Researcher: What surface of the target does the binder cover?

Modeller: A largely helical patch of segregation and condensation protein B, with flanking loops and both greasy and polar side chains. All structures and outcomes here are computed by comparing predicted interfaces, and none is measured.

Researcher: The target sequence is: MKREDIKYIIESVMFAYGEPISIKELNYIINKELSSKEIEIMLNLLIEEYREQNRGIQIIKLENKYQMCTNKDYAEYIKKIIEPKKKKSLSQATLETLTIIAYKQPITKVEIEDIRGVKCDKVLQTLFENELIREAGRLNKIGKPIIYKTTDEFLKLLNIESLEELPPIENYQEVATNE

The starting minibinder is: NEVTPEEEAELEEIVEGLEDPNASPAARKRTEKELEKMVVAAMRNGKEKVLEEITKRVSDDIALRVFLSAYYVLQ

A model of the two together, with the target as the first chain:
């Protein structure tokens, strides 16, 4: 492959793939013609170029993965031709459970139930259906309990690039200053 | 545990502010902070119906952000 075409190859792959893709996966596709750092630099330049031009297609970063997606500013027009996925507003119980997982991950079902004081089977099912959590392995202890973590979809919902951006990062008590 | 008229009025005002297309980024942030205060108060006082109404009327991204902030405060 020509090195001058690698940028266009990666754009084509990301468009066709439509899911988050890692630099390692991209490097495999291009037969290691660029280093991982060179790919990262190229991707960051593409992100800036697409954003600066306010294109209808954007590239977002999700931890160590990248995804080509439509520009959210034009979502109302896209909805006119593409039926939205059947997703419900998240219930209070689901949001509370998701919040616990986000801050306490990796976490087991028993640990979640201990914090919430109630069974969470249905809310966990809802979170799986919305692709906001995933099974991240099992502990090596009696019962081999499943460990849960948040997903790339969770990052997209909050419009953040990594879990380090979870609000609030500073631990000030703002509630005491209200009327 | 029912939503009081005062709570309904406060939520309606917040929702109007969140949906205002002419609101500045600073104004949107202030409105979101008011929502956080309402959520913290509701959580502290066990007002489950208020929390349910908030999740119905506020988009999931805003609701999640506010719940994350409120949960941290109430640790």
């Amino acid at each position: 492959m020509k090195r001058e075409d690698i940028k266009y190859i990666i754009e084509s792959v990301m468009f066709a793939y439509g899911e988050p893709i890692s630099i390692k996966e991209l490097n495999y596709i291009i037969n290691k013609e660029l280093s991982s750092k060179e790919i990262e630099i190229m991707l960051n330049l593409l992100i800036e170029e697409y954003r600066e031009q306010n294109r209808g297609i954007q590239i977002i970063k999700l931890e160590n993965k990248y995804q080509m997606c439509t520009n959210k500013d034009y979502a109302e027009y896209i909805k006119k031709i593409i039926e939205p996925k059947k997703k419900k507003s998240l219930s209070q119980a689901t949001l509370e459970t998701l919040t616990i997982i986000a801050y306490k991950q990796p976490i087991t079902k028993v640990e979640i139930e201990d914090i919430r004081g109630v069974k969470c089977d249905k809310v966990l099912q809802t979170l799986f259906e919305n692709e906001l959590i995933r099974e991240a392995g099992r502990l090596n202890k009696i019962g081999k309990p499943i460990i849960y973590k948040t997903t790339d979809e969770f990052l997209k919902l909050l419009n953040i690039e990594s879990l380090e951006e979870l609000p609030p990062i500073e631990n000030y008590q703002e509630v005491a200053t209200n009327e | 545990n029912e939503v009081t008229p005062e709570e309904e009025a406060e939520l309606e005002e917040i929702v109007e502010g969140l949906e205002d297309p002419n609101a500045s980024p600073a104004a949107r942030k202030r409105t979101e902070k008011e929502l956080e205060k309402m959520v913290v108060a509701a959580m502290r006082n066990g007002k489950e119906k208020v929390l349910e109404e908030i999740t119905k009327r506020v988009s999931d991204d805003i609701a999640l952000r506010v719940f994350l902030s409120a949960y941290y405060v109430l640790q």

Step one makes T55F and Y72L in the binder. What happens?

Modeller: Predicted binding is sharply reduced. Binder Thr55, in helix 3, lies against target Ser91, Gln92 and Leu95, and Tyr72, in helix 4, against target Pro168. The mutant has no reliable placement, so the cause is unclear.

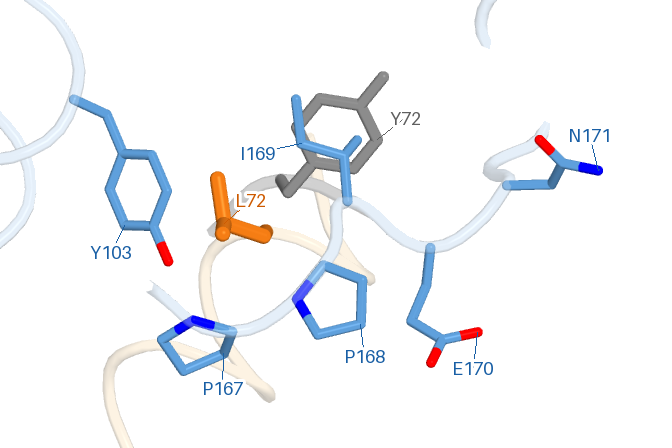
Y72L near target Tyr103 and Pro168, with the old side chain gray, the new one orange and target residues blue. Throughout, dashed lines are the polar contacts of just the one model drawn; the discussion ignores those that don't recur across predictions.

Researcher: Back on the starting design, what about T55S and D60L?

Modeller: The pair is computed to be very unfavorable, with no dependable pose. Binder Asp60 hydrogen-bonds to the backbone of target Leu90, which a leucine side chain cannot do, and serine lacks threonine's methyl group. Either loss could matter.

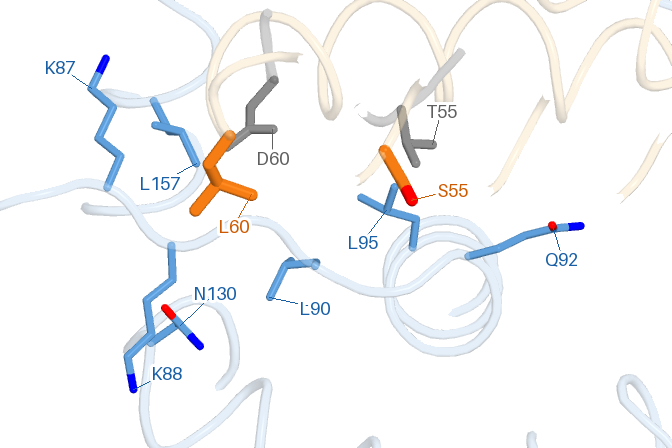
D60L and T55S near target Leu90, Gln92 and Leu95.

Researcher: And M43K, L51M and K56H?

Modeller: Predicted binding is improved, making this the running best. In helix 2, Met43 has no lasting contact, whereas Lys43 forms a salt bridge with target Glu96. Met51 rests on target Gln92 as leucine did, and His56 grazes Ser89. Binder Glu48 also no longer sits close to the like-charged Glu96. Better charge pairing is a plausible explanation, though no mutation is isolated.

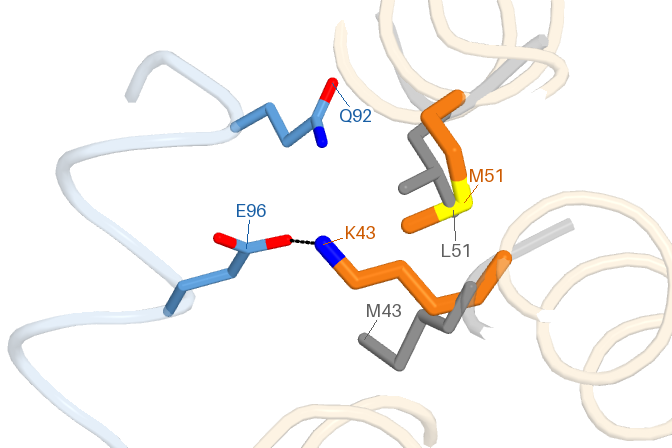
L51M and M43K with target Gln92 and Glu96.

Researcher: On that design, what do E52D, D60E and L68R do?

Modeller: They greatly reduce predicted binding. Asp52 gains a backbone hydrogen bond with target Gln92, and Glu60 keeps the bond to Leu90. Arg68 pairs with target Glu170 but gives up leucine's contacts with Thr99, Leu158 and Leu166. The salt bridge probably cannot repay that lost packing.

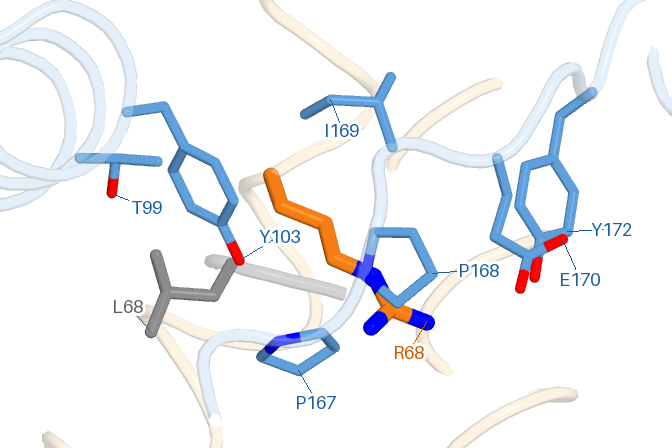
L68R near target Thr99, Tyr103, Pro167 and Glu170.

Researcher: What about T55D, D61N and L74F?

Modeller: These are computed to be strongly unfavorable, and the binder sits differently. Leu74 only skims target Glu96, while Phe74 reaches Ile100, Tyr103, Lys104, Ile115 and Ile169. But binder position 55 leaves Gln92 and Leu95, and position 61 leaves Leu157. New contacts at one end need not make a better interface.

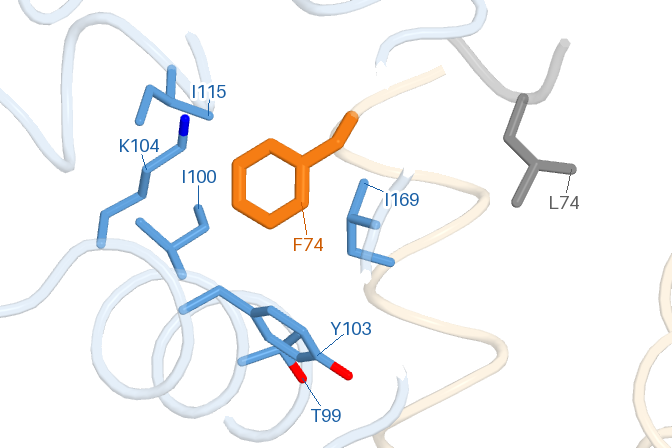
L74F near target Ile100, Tyr103 and Ile115, with the old binder laid onto the new pose.

Researcher: How do K43Y and S69I fare?

Modeller: Predicted binding is heavily reduced, and the binder's position becomes uncertain. Tyrosine lacks the charge that pairs Lys43 with target Glu96, while Ser69 only brushes target Pro167. The starting design manages without that salt bridge, so its loss may not be the whole story.

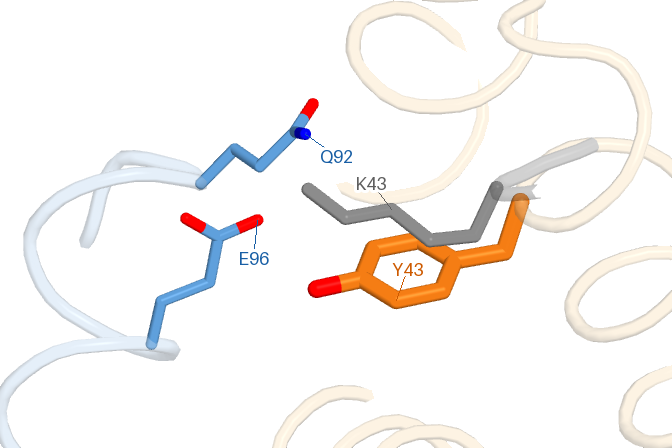
K43Y beside target Gln92 and Glu96.

Researcher: Next come T55I, D60A and L64M.

Modeller: This set is computed to be highly unfavorable, leaving no trustworthy pose. Binder Leu64 nestles among target Leu95, Leu98, Phe154, Leu157 and Leu158, where a branched side chain may fit better than flexible methionine. The mutations also remove Thr55's hydroxyl and Asp60's carboxylate, so the blame cannot be assigned.

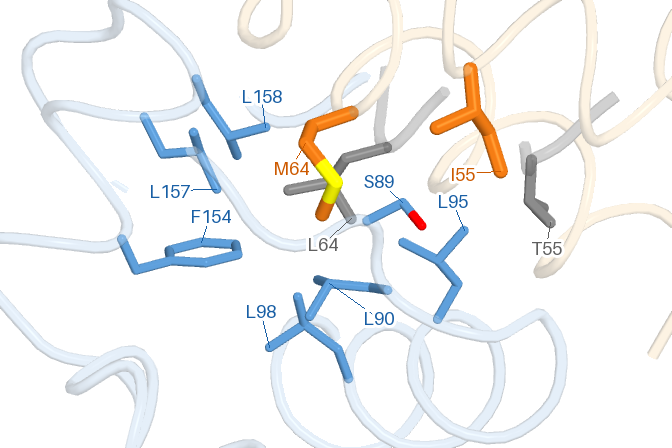
L64M and T55I near target Leu90, Leu95, Leu98 and Phe154.

Researcher: And T55H with H56E?

Modeller: Again predicted binding is much reduced, without a settled pose. Histidine may be too bulky where Thr55 meets target Gln92 and Leu95. His56 has only a glancing contact with Ser89, but its mutation could contribute too.

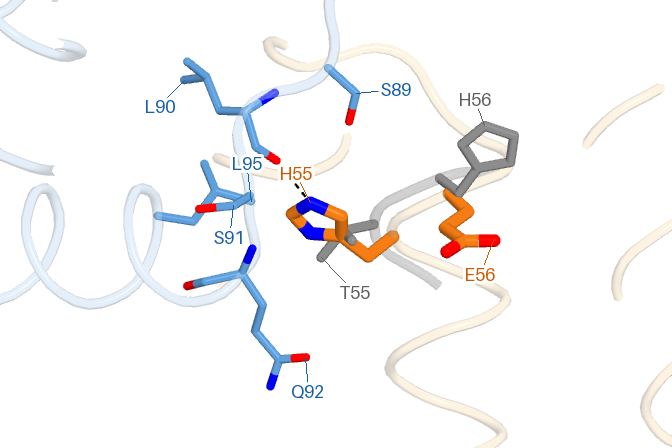
T55H and H56E near target Ser89, Gln92 and Leu95.

Researcher: What do E48D and L68F give?

Modeller: Reduced predicted binding. The shorter Asp48 loses the hydrogen bond to target Gln92. Phe68 keeps leucine's packing partners and adds Phe154, but loses the backbone hydrogen bond with Tyr103. The ring may seat the helix less well.

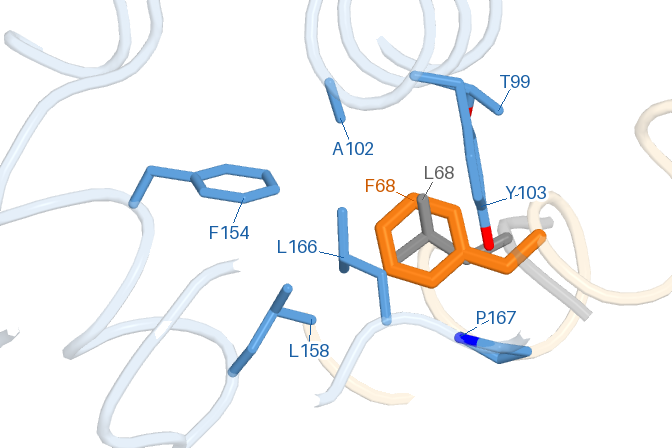
L68F among target Thr99, Tyr103, Phe154 and Leu158.

Researcher: What about E48S, Y71F and Y72E?

Modeller: The combination is computed to be favorable and becomes the running best. Ser48 lets go of target Gln92, so that hydrogen bond appears dispensable. Phe71 keeps tyrosine's contacts with Thr99, Ile100, Tyr103 and Ile169, suggesting the hydroxyl is unnecessary. Tyr72 has by now no stable partner, whereas Glu72 lies against target Ile169 and Glu170. Binder Phe67 also picks up Gln92.

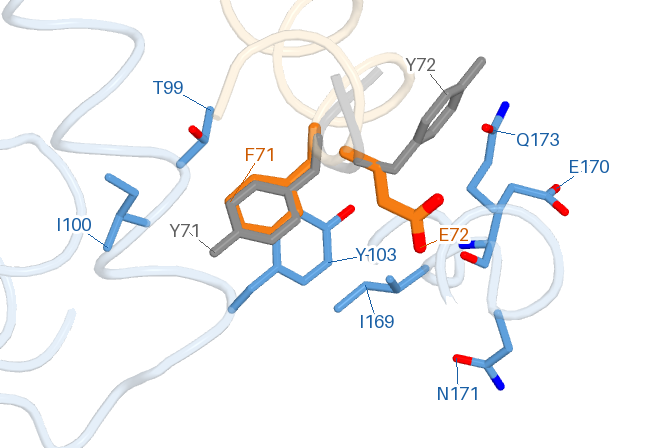
Y71F and Y72E near target Ile100, Tyr103, Ile169 and Glu170.

Researcher: From there, what of F67L, L68M and L74V?

Modeller: Predicted binding is steeply reduced. Phe67 spans target Gln92, Leu95 and Glu96, but leucine reaches only Leu95. Met68 preserves its predecessor's contacts, and Val74 settles against Glu96. Losing the broad ring is the likeliest cause.

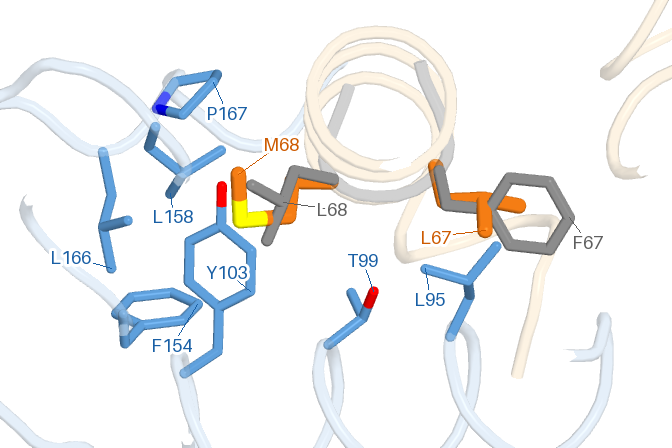
L68M and F67L near target Leu95, Thr99 and Tyr103.

Researcher: And M51L, S69G and F71L?

Modeller: They are computed to be very unfavorable, and no convincing pose emerges. Leu51 merely restores the original residue beside target Gln92. More likely, glycine loosens helix 4 near Pro167, or Leu71 cannot cover the ring's patch around Ile100 and Tyr103.

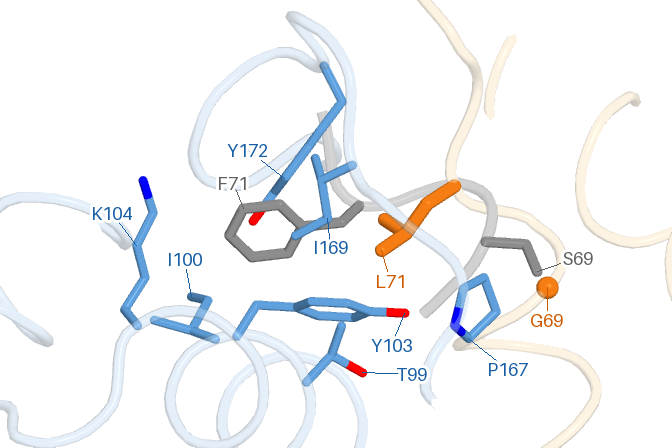
F71L and S69G near target Ile100, Tyr103 and Pro167.

Researcher: How about D61F, S69W and Q75V?

Modeller: Predicted binding is greatly reduced. Phe61 extends from target Leu157 to Leu158 and Asn159. Trp69 leans on Pro167 and gains a backbone hydrogen bond with Tyr172, while Val75, like glutamine, just grazes Ile115. These added contacts do not explain the decline.

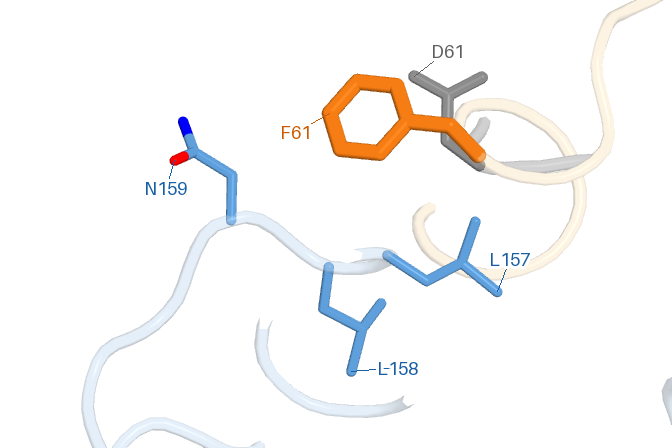
D61F beside target Leu157, Leu158 and Asn159.

Researcher: What happens with E13A and S69E?

Modeller: Predicted binding is improved, and both mutations join the running best. Position 13, in helix 1, stays clear of the target either way. Glu69 rests against target Pro167, which serine only brushes. Its longer side chain may help, though alanine could also stabilize helix 1.

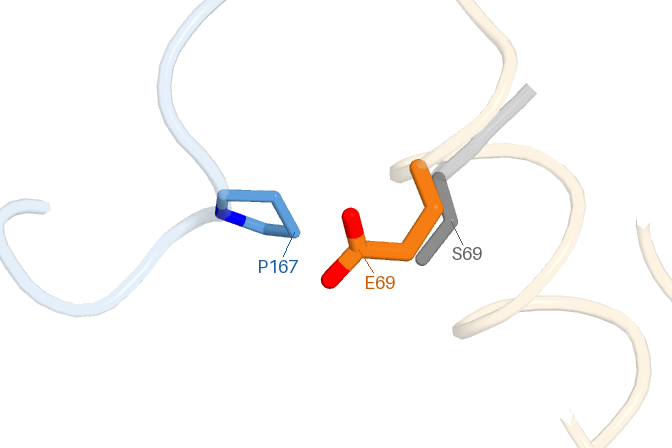
S69E beside target Pro167.

Researcher: And K43F, M51S and F67Y?

Modeller: That set is computed to be unfavorable. Ser51 still meets target Gln92, and Tyr67 retains Gln92, Leu95 and Glu96. Phe43, however, loses the Glu96 salt bridge and finds no replacement, which may account for the drop.

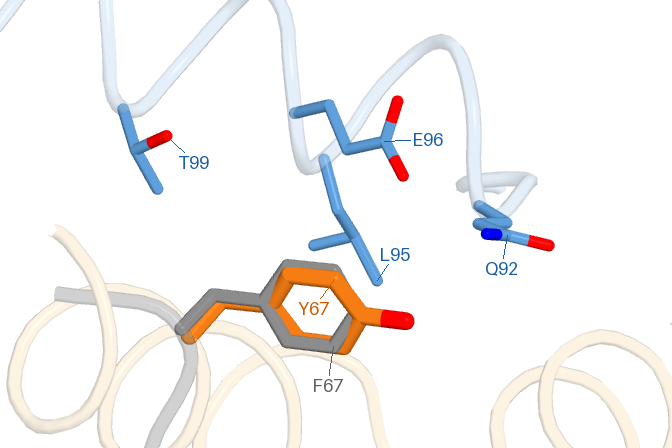
F67Y near target Gln92, Leu95, Glu96 and Thr99.

Researcher: Which design is best overall?

Modeller: The one carrying E13A, M43K, E48S, L51M, K56H, S69E, Y71F and Y72E. Its predicted binding is greatly improved over the start, and its interface is modelled with confidence.

Its sequence is: NEVTPEEEAELEAIVEGLEDPNASPAARKRTEKELEKMVVAAKRNGKSKVMEEITHRVSDDIALRVFLEAFEVLQ

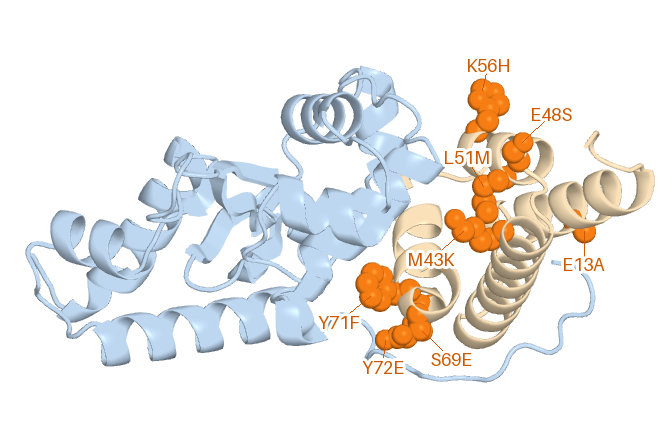
The final complex, with the target pale blue, the binder pale orange and side chains that differ from the start as orange spheres.

Researcher: So what does this target want from a binder?

Modeller: The predictions favor a greasy face on helix 4. Leu64 fills the cluster around target Leu95 and Phe154, and Leu68 sits between Thr99, Tyr103 and Leu158. Aromatic rings suit position 67, over Gln92 to Glu96, and position 71, against Ile100 and Tyr103.

Around that face they favor polar residues: Lys43 and Arg44 pairing with target Glu96 and Glu174, Asp60 bonding to the Leu90 backbone, Asp61 beside Leu157, and glutamates at 69 and 72 against Pro167 and Ile169. Thr55 is worth keeping, since every variant replacing it fares much worse.

They disfavor a charge at 68, leucine in place of either ring, and bulky aromatics at 61, 69 or 74. Because mutations always come in groups here, each single-position preference remains an inference.